# Side-chain swaps in a minibinder against a VOC domain protein

The starting design is a 74-residue minibinder set against a VOC domain-containing protein from the Nitrospinae/Tectomicrobia group. All structures and outcomes here reflect how a prediction model sees the interface, and none comes from an experiment.

Target: MGKIGPSGKGGIMGVIGGYHHVHIVSPDPEAVARWLGEFLGGEVTGREEPRGARNVIVRIGEAALSIRTPRPSDKIIETEGARPFGLDHICFLVDDLKAMVERMRAGGVEIAEEIFAHSGGSDAAFVVGPENVLFELIQKK

Starting design: MFRDFEKFVSRREEGELTVYKFRNGNFRFYLRLPDGRSVSVYRSGKVRFSRKPEDPEEVLERVKKLIKEVLEEQ

Backbone model:
Amino acid sequence: MGKIGPSGKGGIMGVIGGYHHVHIVSPDPEAVARWLGEFLGGEVTGREEPRGARNVIVRIGEAALSIRTPRPSDKIIETEGARPFGLDHICFLVDDLKAMVERMRAGGVEIAEEIFAHSGGSDAAFVVGPENVLFELIQKK
Amino acid sequence: MFRDFEKFVSRREEGELTVYKFRNGNFRFYLRLPDGRSVSVYRSGKVRFSRKPEDPEEVLERVKKLIKEVLEEQ
Repeated sequence: MGKIGPSGKGGIMGVIGGYHHVHIVSPDPEAVARWLGEFLGGEVTGREEPRGARNVIVRIGEAALSIRTPRPSDKIIETEGARPFGLDHICFLVDDLKAMVERMRAGGVEIAEEIFAHSGGSDAAFVVGPENVLFELIQKK
Repeated sequence: MFRDFEKFVSRREEGELTVYKFRNGNFRFYLRLPDGRSVSVYRSGKVRFSRKPEDPEEVLERVKKLIKEVLEEQ
């Protein structure tokens, strides 16, 4: 393709939206979904079992998380919460960080980092969710 | 180590135990308790609850007893 038409671009597909979802692999997707519902307001929007892996789809605000069981072909290792190079955490904006952290603490959620002043005038905290997934919670303004 | 994992499941009135063994030598005992709480016990001895109970030592003793009983039946 050595020639351009009126648009200057021919036939190239691109990303058409933001993130669609994040996937969590867990031995117990229902337990993860219940935790997300109890502490982050998640709502189950679907369940599937494609190719023998149970998959639970959870919506949190406008975000989607999919949780599925491992498949035999997965290259999964147990890290006990160690964080390798790669994805480190998932972040959500929240309306009342103090109340949320106290509710989580009372519910037995591990607070990885207590509320601190984030850049730009926001406050943030980190909590540990199922499968050792690190969640950042940010209250702006 | 790019290897498959193995799992074993045992269901009891006191809870449901799943054992995951990974080819990198690591493993996890994963317990689902009747109250909906889950407990992970790792090779290192580290324990993580989905929700920390009011008396973690008491819950852990019950978890250890269940694990022992299941393994002795193997």

The binder presents a set of strands to a surface made largely of target loops. Binder Phe22 lies against target Ile76, Ile77 and Glu78, while binder Arg28 forms salt bridges with target Glu78 and Glu131. Binder Tyr30 and Arg32 engage target Asp28, and binder Ser44 hydrogen-bonds to target Glu80. The binder loop from Ser50 to Lys52 reaches target Trp35, Phe39 and Gly108. Every swap is in the binder, and each candidate is made from and compared with the current lead, initially this design.

(1) Once Phe2 to Gly, Phe22 to Met and Arg28 to Met are in the sequence, predicted affinity is lower. The candidate cannot be placed reliably, so its contacts are unknown. Binder Phe2 only grazes the target in the lead, making the other swaps likelier causes: methionine offers neither the flat ring of Phe22 nor the charge that pairs Arg28 with two target glutamates.

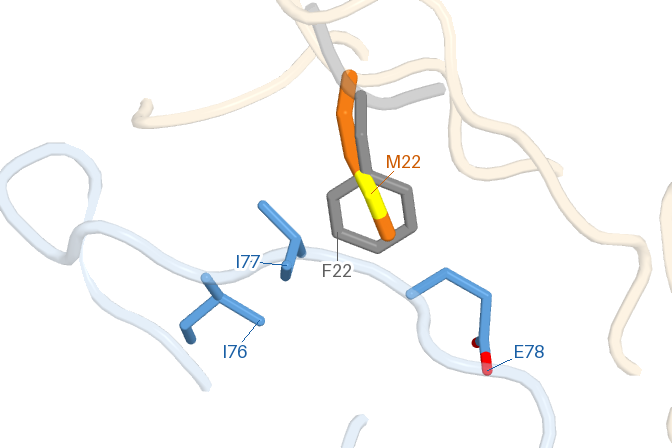
Phe22 to Met by target Ile76, Ile77 and Glu78, overlaid on the earlier pose, with the old side chain gray, the new one orange and target residues blue. In every panel, a dashed line is a polar contact in that particular model; only those that persist from model to model count as bonds in the text.

(2) Swapping Phe22 to Leu and Ser44 to Glu weakens predicted binding. Again, no dependable arrangement emerges. Leucine keeps a hydrophobic group on the binder's second strand but may cover the target isoleucines less well. Glutamate puts a negative charge where serine hydrogen-bonds to target Glu80, so repulsion is also plausible.

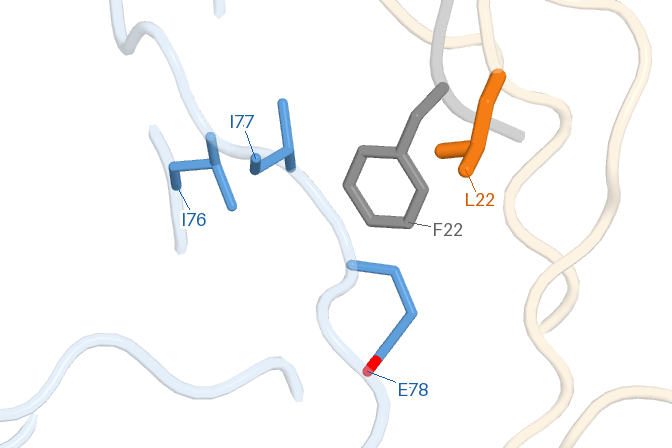
Phe22 to Leu by target Ile76, Ile77 and Glu78, overlaid on the earlier pose.

(3) If the binder is edited by Tyr20 to Met, Phe22 to Tyr, Arg28 to Asp and Lys52 to Leu, it is expected to bind less strongly. Its position on the target is uncertain. Reversing the charge at binder position 28, opposite target Glu78 and Glu131, is the clearest chemical liability. However, the ring that meets target Pro27 is removed too, and no swap can be singled out.

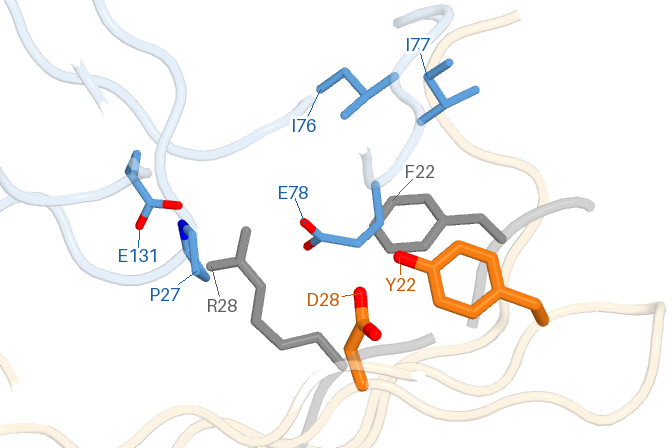
Phe22 to Tyr and Arg28 to Asp with target Pro27, Ile76, Ile77, Glu78 and Glu131, overlaid on the earlier pose.

(4) Should the binder carry Phe22 to Tyr, Phe27 to Asn and Ser44 to Tyr, its predicted affinity falls. The model finds no trustworthy placement. A bulky ring may not fit where binder Ser44 meets target Glu80. Binder Phe27 has little target contact, but making this strand residue polar could unsettle the fold.

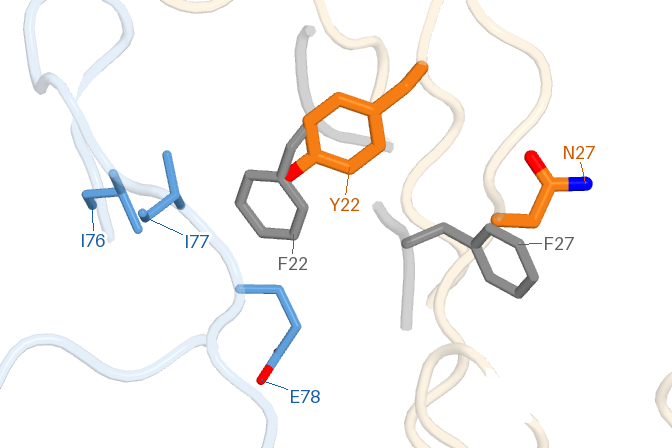
Phe22 to Tyr and Phe27 to Asn near target Ile76, Ile77 and Glu78, overlaid on the earlier pose.

(5) The combination of Phe2 to Ile, Arg28 to Tyr and Arg51 to Phe is likely detrimental to binding in the model. The complex is poorly defined. Tyrosine can donate a hydrogen bond but cannot reproduce the salt bridges of binder Arg28. Every replacement of that arginine accompanies a setback, which suggests its charge matters, although it never changes alone.

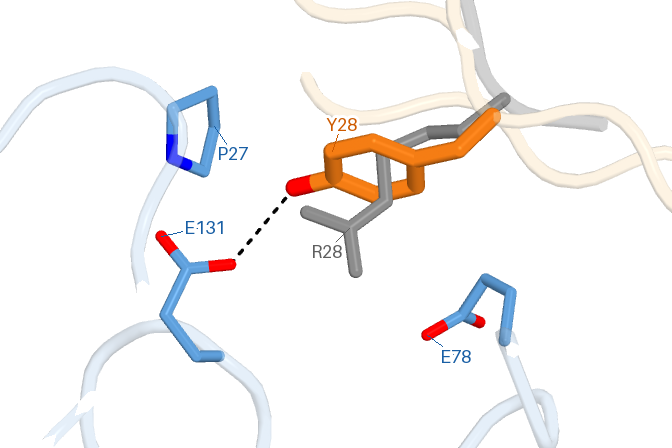
Arg28 to Tyr with target Pro27, Glu78 and Glu131.

(6) With Asp4 to Leu and Tyr42 to Gln in place, computed affinity is lower. No clear binding mode remains. Binder Asp4 only brushes the target loop from Pro72 to Asp74, whereas Tyr42, on the fourth strand, rests against target Glu78 and Glu80 and hydrogen-bonds to target Asn132. Losing that broad ring may be the greater cost. The starting design remains the current lead.

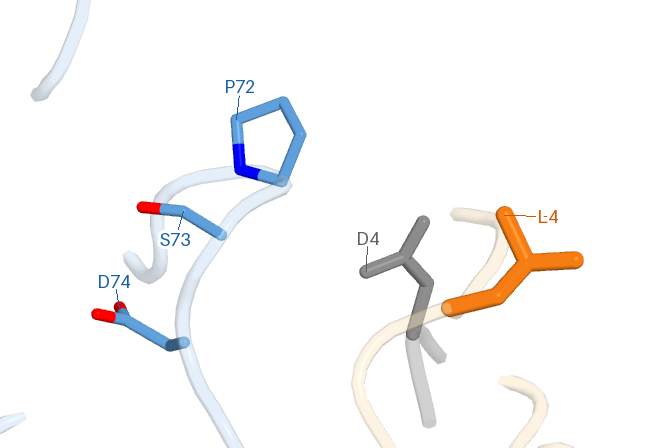
Asp4 to Leu near target Pro72, Ser73 and Asp74.

(7) Swapping Ser50 to Tyr and Arg51 to Phe greatly strengthens predicted binding. Binder Ser50 has a backbone hydrogen bond to target Trp35; the tyrosine instead lies against target Pro130 and hydrogen-bonds to target Glu131. A ring tipped with a hydroxyl suits a proline beside a carboxylate. Binder Phe51 loses the arginine's contact with target Phe39 and finds no consistent partner. The contacts thus point to Tyr50, but the swaps are not separated. Both carry forward in the new lead.

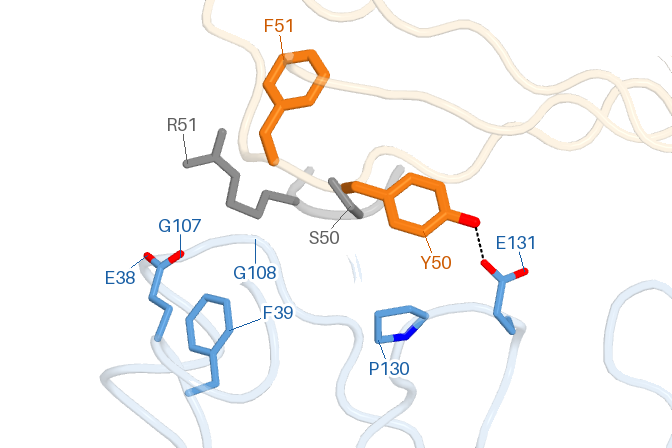
Ser50 to Tyr and Arg51 to Phe with target Glu38, Phe39, Gly107, Gly108, Pro130 and Glu131.

(8) If the lead is edited by Lys21 to Arg, Arg23 to Ile, Tyr30 to His and Leu31 to Val, it is predicted to bind much more strongly. Isoleucine at binder position 23 removes a positive charge near target Lys75, plausibly relieving repulsion. Binder His30 preserves the tyrosine's contacts with target Pro27 and Asp28, including the hydrogen bond, and binder Ser38 gains a hydrogen bond to the same aspartate. Binder positions 21 and 31 make no lasting target contact before or after. Credit cannot be divided, and all four swaps join the current lead.

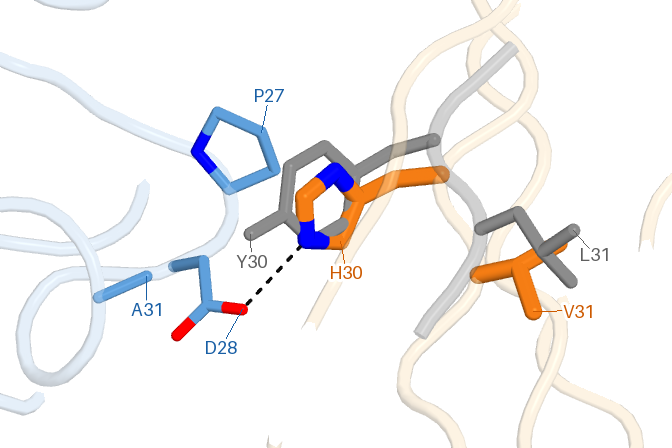
Tyr30 to His and Leu31 to Val with target Pro27, Asp28 and Ala31.

(9) Should the binder carry Asn26 to His and Arg32 to His, its modelled affinity drops. Binder His26 still touches target Glu78 but loses the asparagine's hydrogen bond to its backbone. Binder His32, shorter than arginine and mostly neutral, gives up the salt bridge to target Asp28, and binder His30 loses its hold there too. This loosening around the aspartate may outweigh any relief from removing a charge near target Arg54.

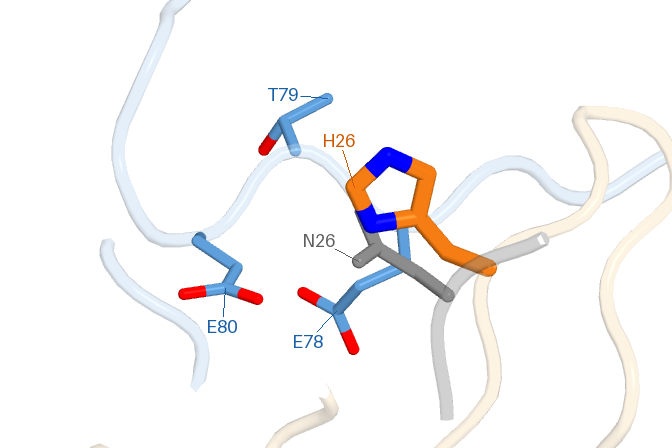
Asn26 to His with target Glu78, Thr79 and Glu80.

(10) Together, Arg32 to Asp, Ser44 to Pro and Arg48 to Ser are predicted to be severely detrimental. The candidate has no reliable placement. Aspartate at binder position 32 would face target Asp28 with a like charge, while proline lacks both the hydroxyl and the backbone NH of binder Ser44, a partner of target Glu80. Binder Arg48 is only lightly engaged in the current lead.

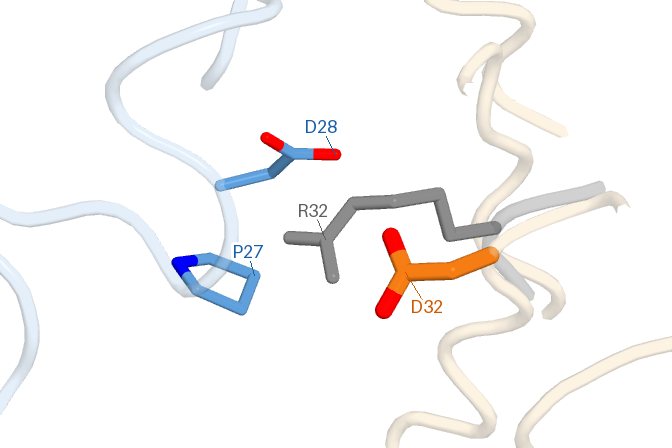
Arg32 to Asp with target Pro27 and Asp28.

(11) Once Phe5 to Val, Asn26 to His, Lys46 to Asn and Tyr50 to His are introduced, predicted affinity is far lower. The geometry of the complex is unresolved, but two well-engaged rings change. Valine is probably too small to span target Pro70, Arg71, Pro72 and Ile76 as binder Phe5 does. Histidine may fall short of Tyr50's reach across target Ala31, Pro130 and Glu131.

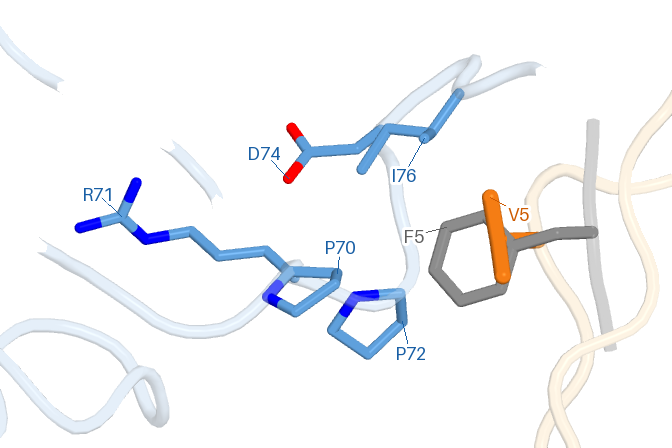
Phe5 to Val with target Pro70, Arg71, Pro72, Asp74 and Ile76.

(12) Swapping Arg3 to Lys, Tyr42 to Phe and Arg48 to Lys sharply weakens predicted binding. Binder Phe42 keeps the ring against target Glu78 and Glu80. The lysines lose only faint contacts, with target Pro72 at binder position 3 and target Val128 to Pro130 at position 48. These small differences do not explain so large a decline.

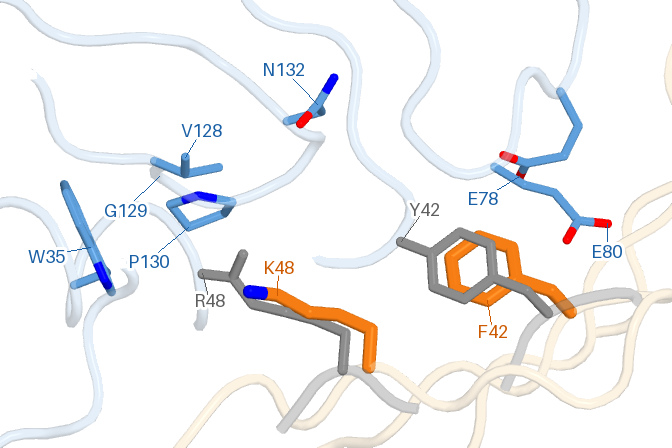
Tyr42 to Phe and Arg48 to Lys with target Trp35, Glu78, Glu80, Val128, Gly129, Pro130 and Asn132.

(13) If the binder is edited by Ser40 to Asp and Arg43 to Ala, it is expected to bind much less strongly. Binder Ser40 has no regular partner, but aspartate brings a negative charge close to target Glu131, and binder Tyr50 loses its packing against that residue. Binder Ala43 lacks the arginine's backbone hydrogen bond to target Glu80. Both swaps make the binder more negative, which probably suits this acidic surface poorly.

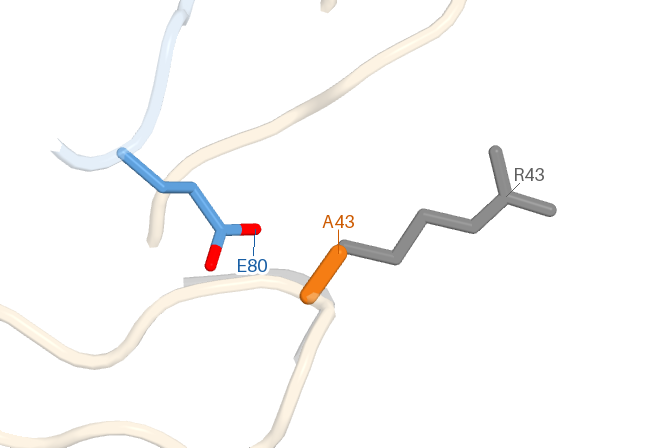
Arg43 to Ala beside target Glu80.

(14) Should the binder carry Phe22 to Val, Arg43 to Tyr and Ser44 to Arg, its predicted affinity falls steeply. Binder Val22 reaches target Ile76 but no longer Ile77 or Glu78. Binder positions 43 and 44 both lose their hydrogen bonds to target Glu80. Arg44 finds no stable partner despite its complementary charge, suggesting that this loop depends on the serine's close fit.

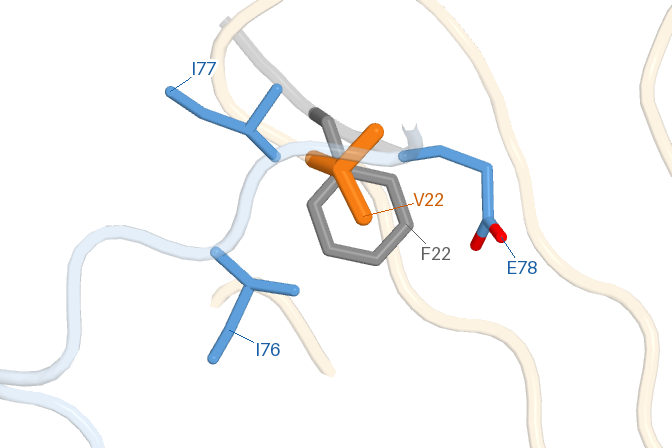
Phe22 to Val with target Ile76, Ile77 and Glu78.

(15) The pairing of Arg3 to Lys and Asn26 to Lys is likely neutral for binding in the model. Binder Lys26 stays against target Glu78 but forfeits the hydrogen bond to its backbone. Meanwhile, binder Lys3 gains a backbone hydrogen bond to target Lys75, and binder Asp4 a salt bridge to it. Gains and losses may roughly cancel, and the current lead is retained.

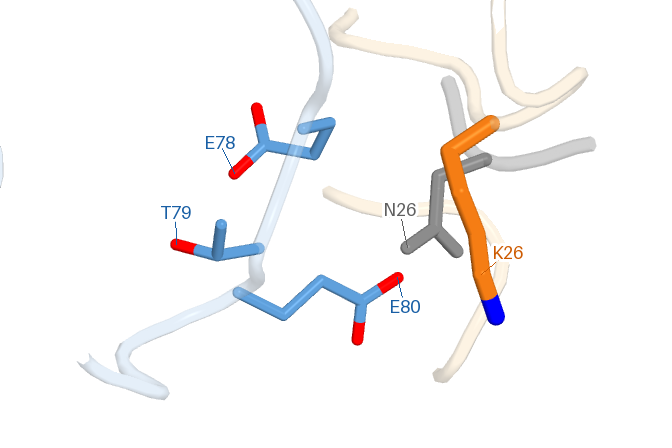
Asn26 to Lys with target Glu78, Thr79 and Glu80.

(16) With Ile23 to Leu, Asn24 to Asp and Ser38 to Gly in the sequence, computed affinity is much lower. Binder Asn24 touches target Ile77 and hydrogen-bonds to the backbone of target Glu78. Aspartate does neither, perhaps because it lacks the amide donor and approaches an acidic loop. Binder Gly38 has no hydroxyl for target Asp28, and Leu23 loses only a marginal contact.

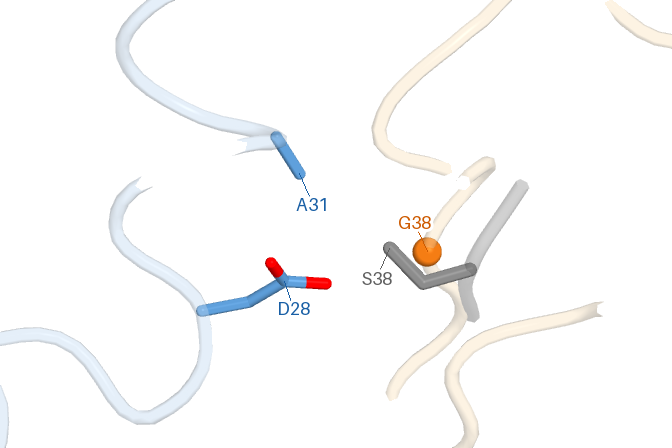
Ser38 to Gly with target Asp28 and Ala31.

(17) Swapping Asn26 to Lys, Arg37 to Leu and Tyr42 to Phe strengthens predicted binding. Binder Lys26 trades its predecessor's hydrogen bond for contact with both target Glu78 and Glu80, where a positive charge should be welcome. Binder Phe42 keeps the tyrosine's packing, and position 37 remains without a steady partner. Elsewhere, binder Phe51 settles against target Arg34 and Trp35, while some backbone hydrogen bonds to target Glu80 lapse. Lys26 and Phe42 each appeared earlier without a gain, so the benefit may depend on Leu37 or on the combination. All three carry forward.

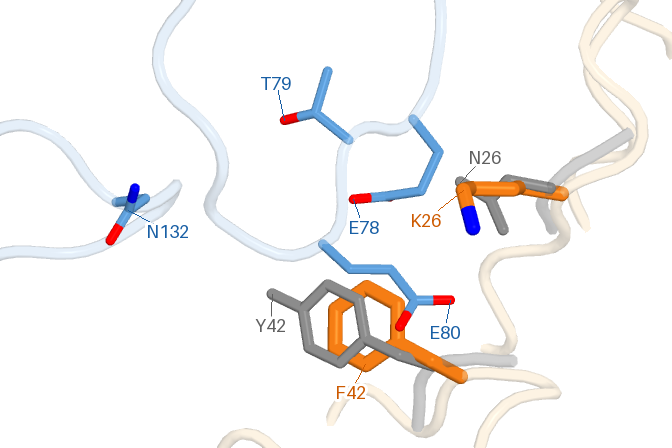
Asn26 to Lys and Tyr42 to Phe with target Glu78, Thr79, Glu80 and Asn132.

This last candidate is the best overall, combining the swaps of candidates 7, 8 and 17. Its interface is modelled with confidence, and it is predicted to bind far better than the starting design.

Final design: MFRDFEKFVSRREEGELTVYRFINGKFRFHVRLPDGLSVSVFRSGKVRFYFKPEDPEEVLERVKKLIKEVLEEQ

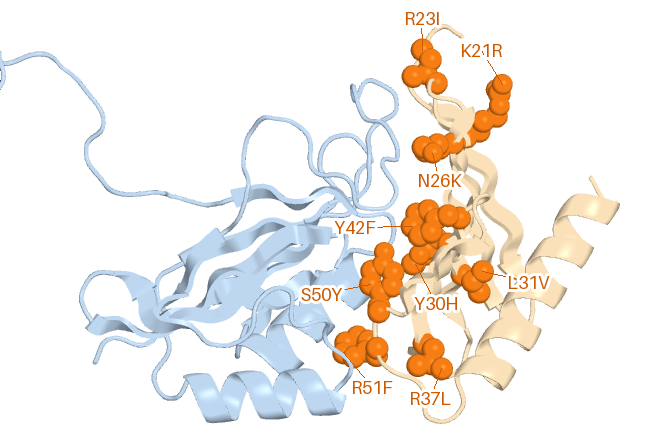
The final complex, with the target pale blue, the binder pale orange and side chains that differ from the start as orange spheres.

The predictions favor aromatic coverage of the target's loops, though grouped swaps leave each preference an inference. Binder Phe5 covers the target's Pro70 region, Phe22 its Ile76 to Glu78 stretch, and a ring at binder position 42 its Glu78 and Glu80. Binder Tyr50 adds packing on target Pro130 and a hydrogen bond to Glu131, while binder Phe51 meets the target helix around Trp35.

The target's acidic residues call for positive charges and well-placed hydrogen-bond donors. The favored binder has Arg28 facing target Glu78 and Glu131, with Lys26 and Asn24 nearby. It surrounds target Asp28 with His30, Arg32 and Ser38, and keeps a small Ser44 at target Glu80.

The predictions disfavor acidic side chains at binder positions 24, 28, 32, 40 and 44, smaller replacements for the interface rings, and bulk or proline at position 44. Near target Lys75, they favor a neutral side chain over a positive one at binder position 23.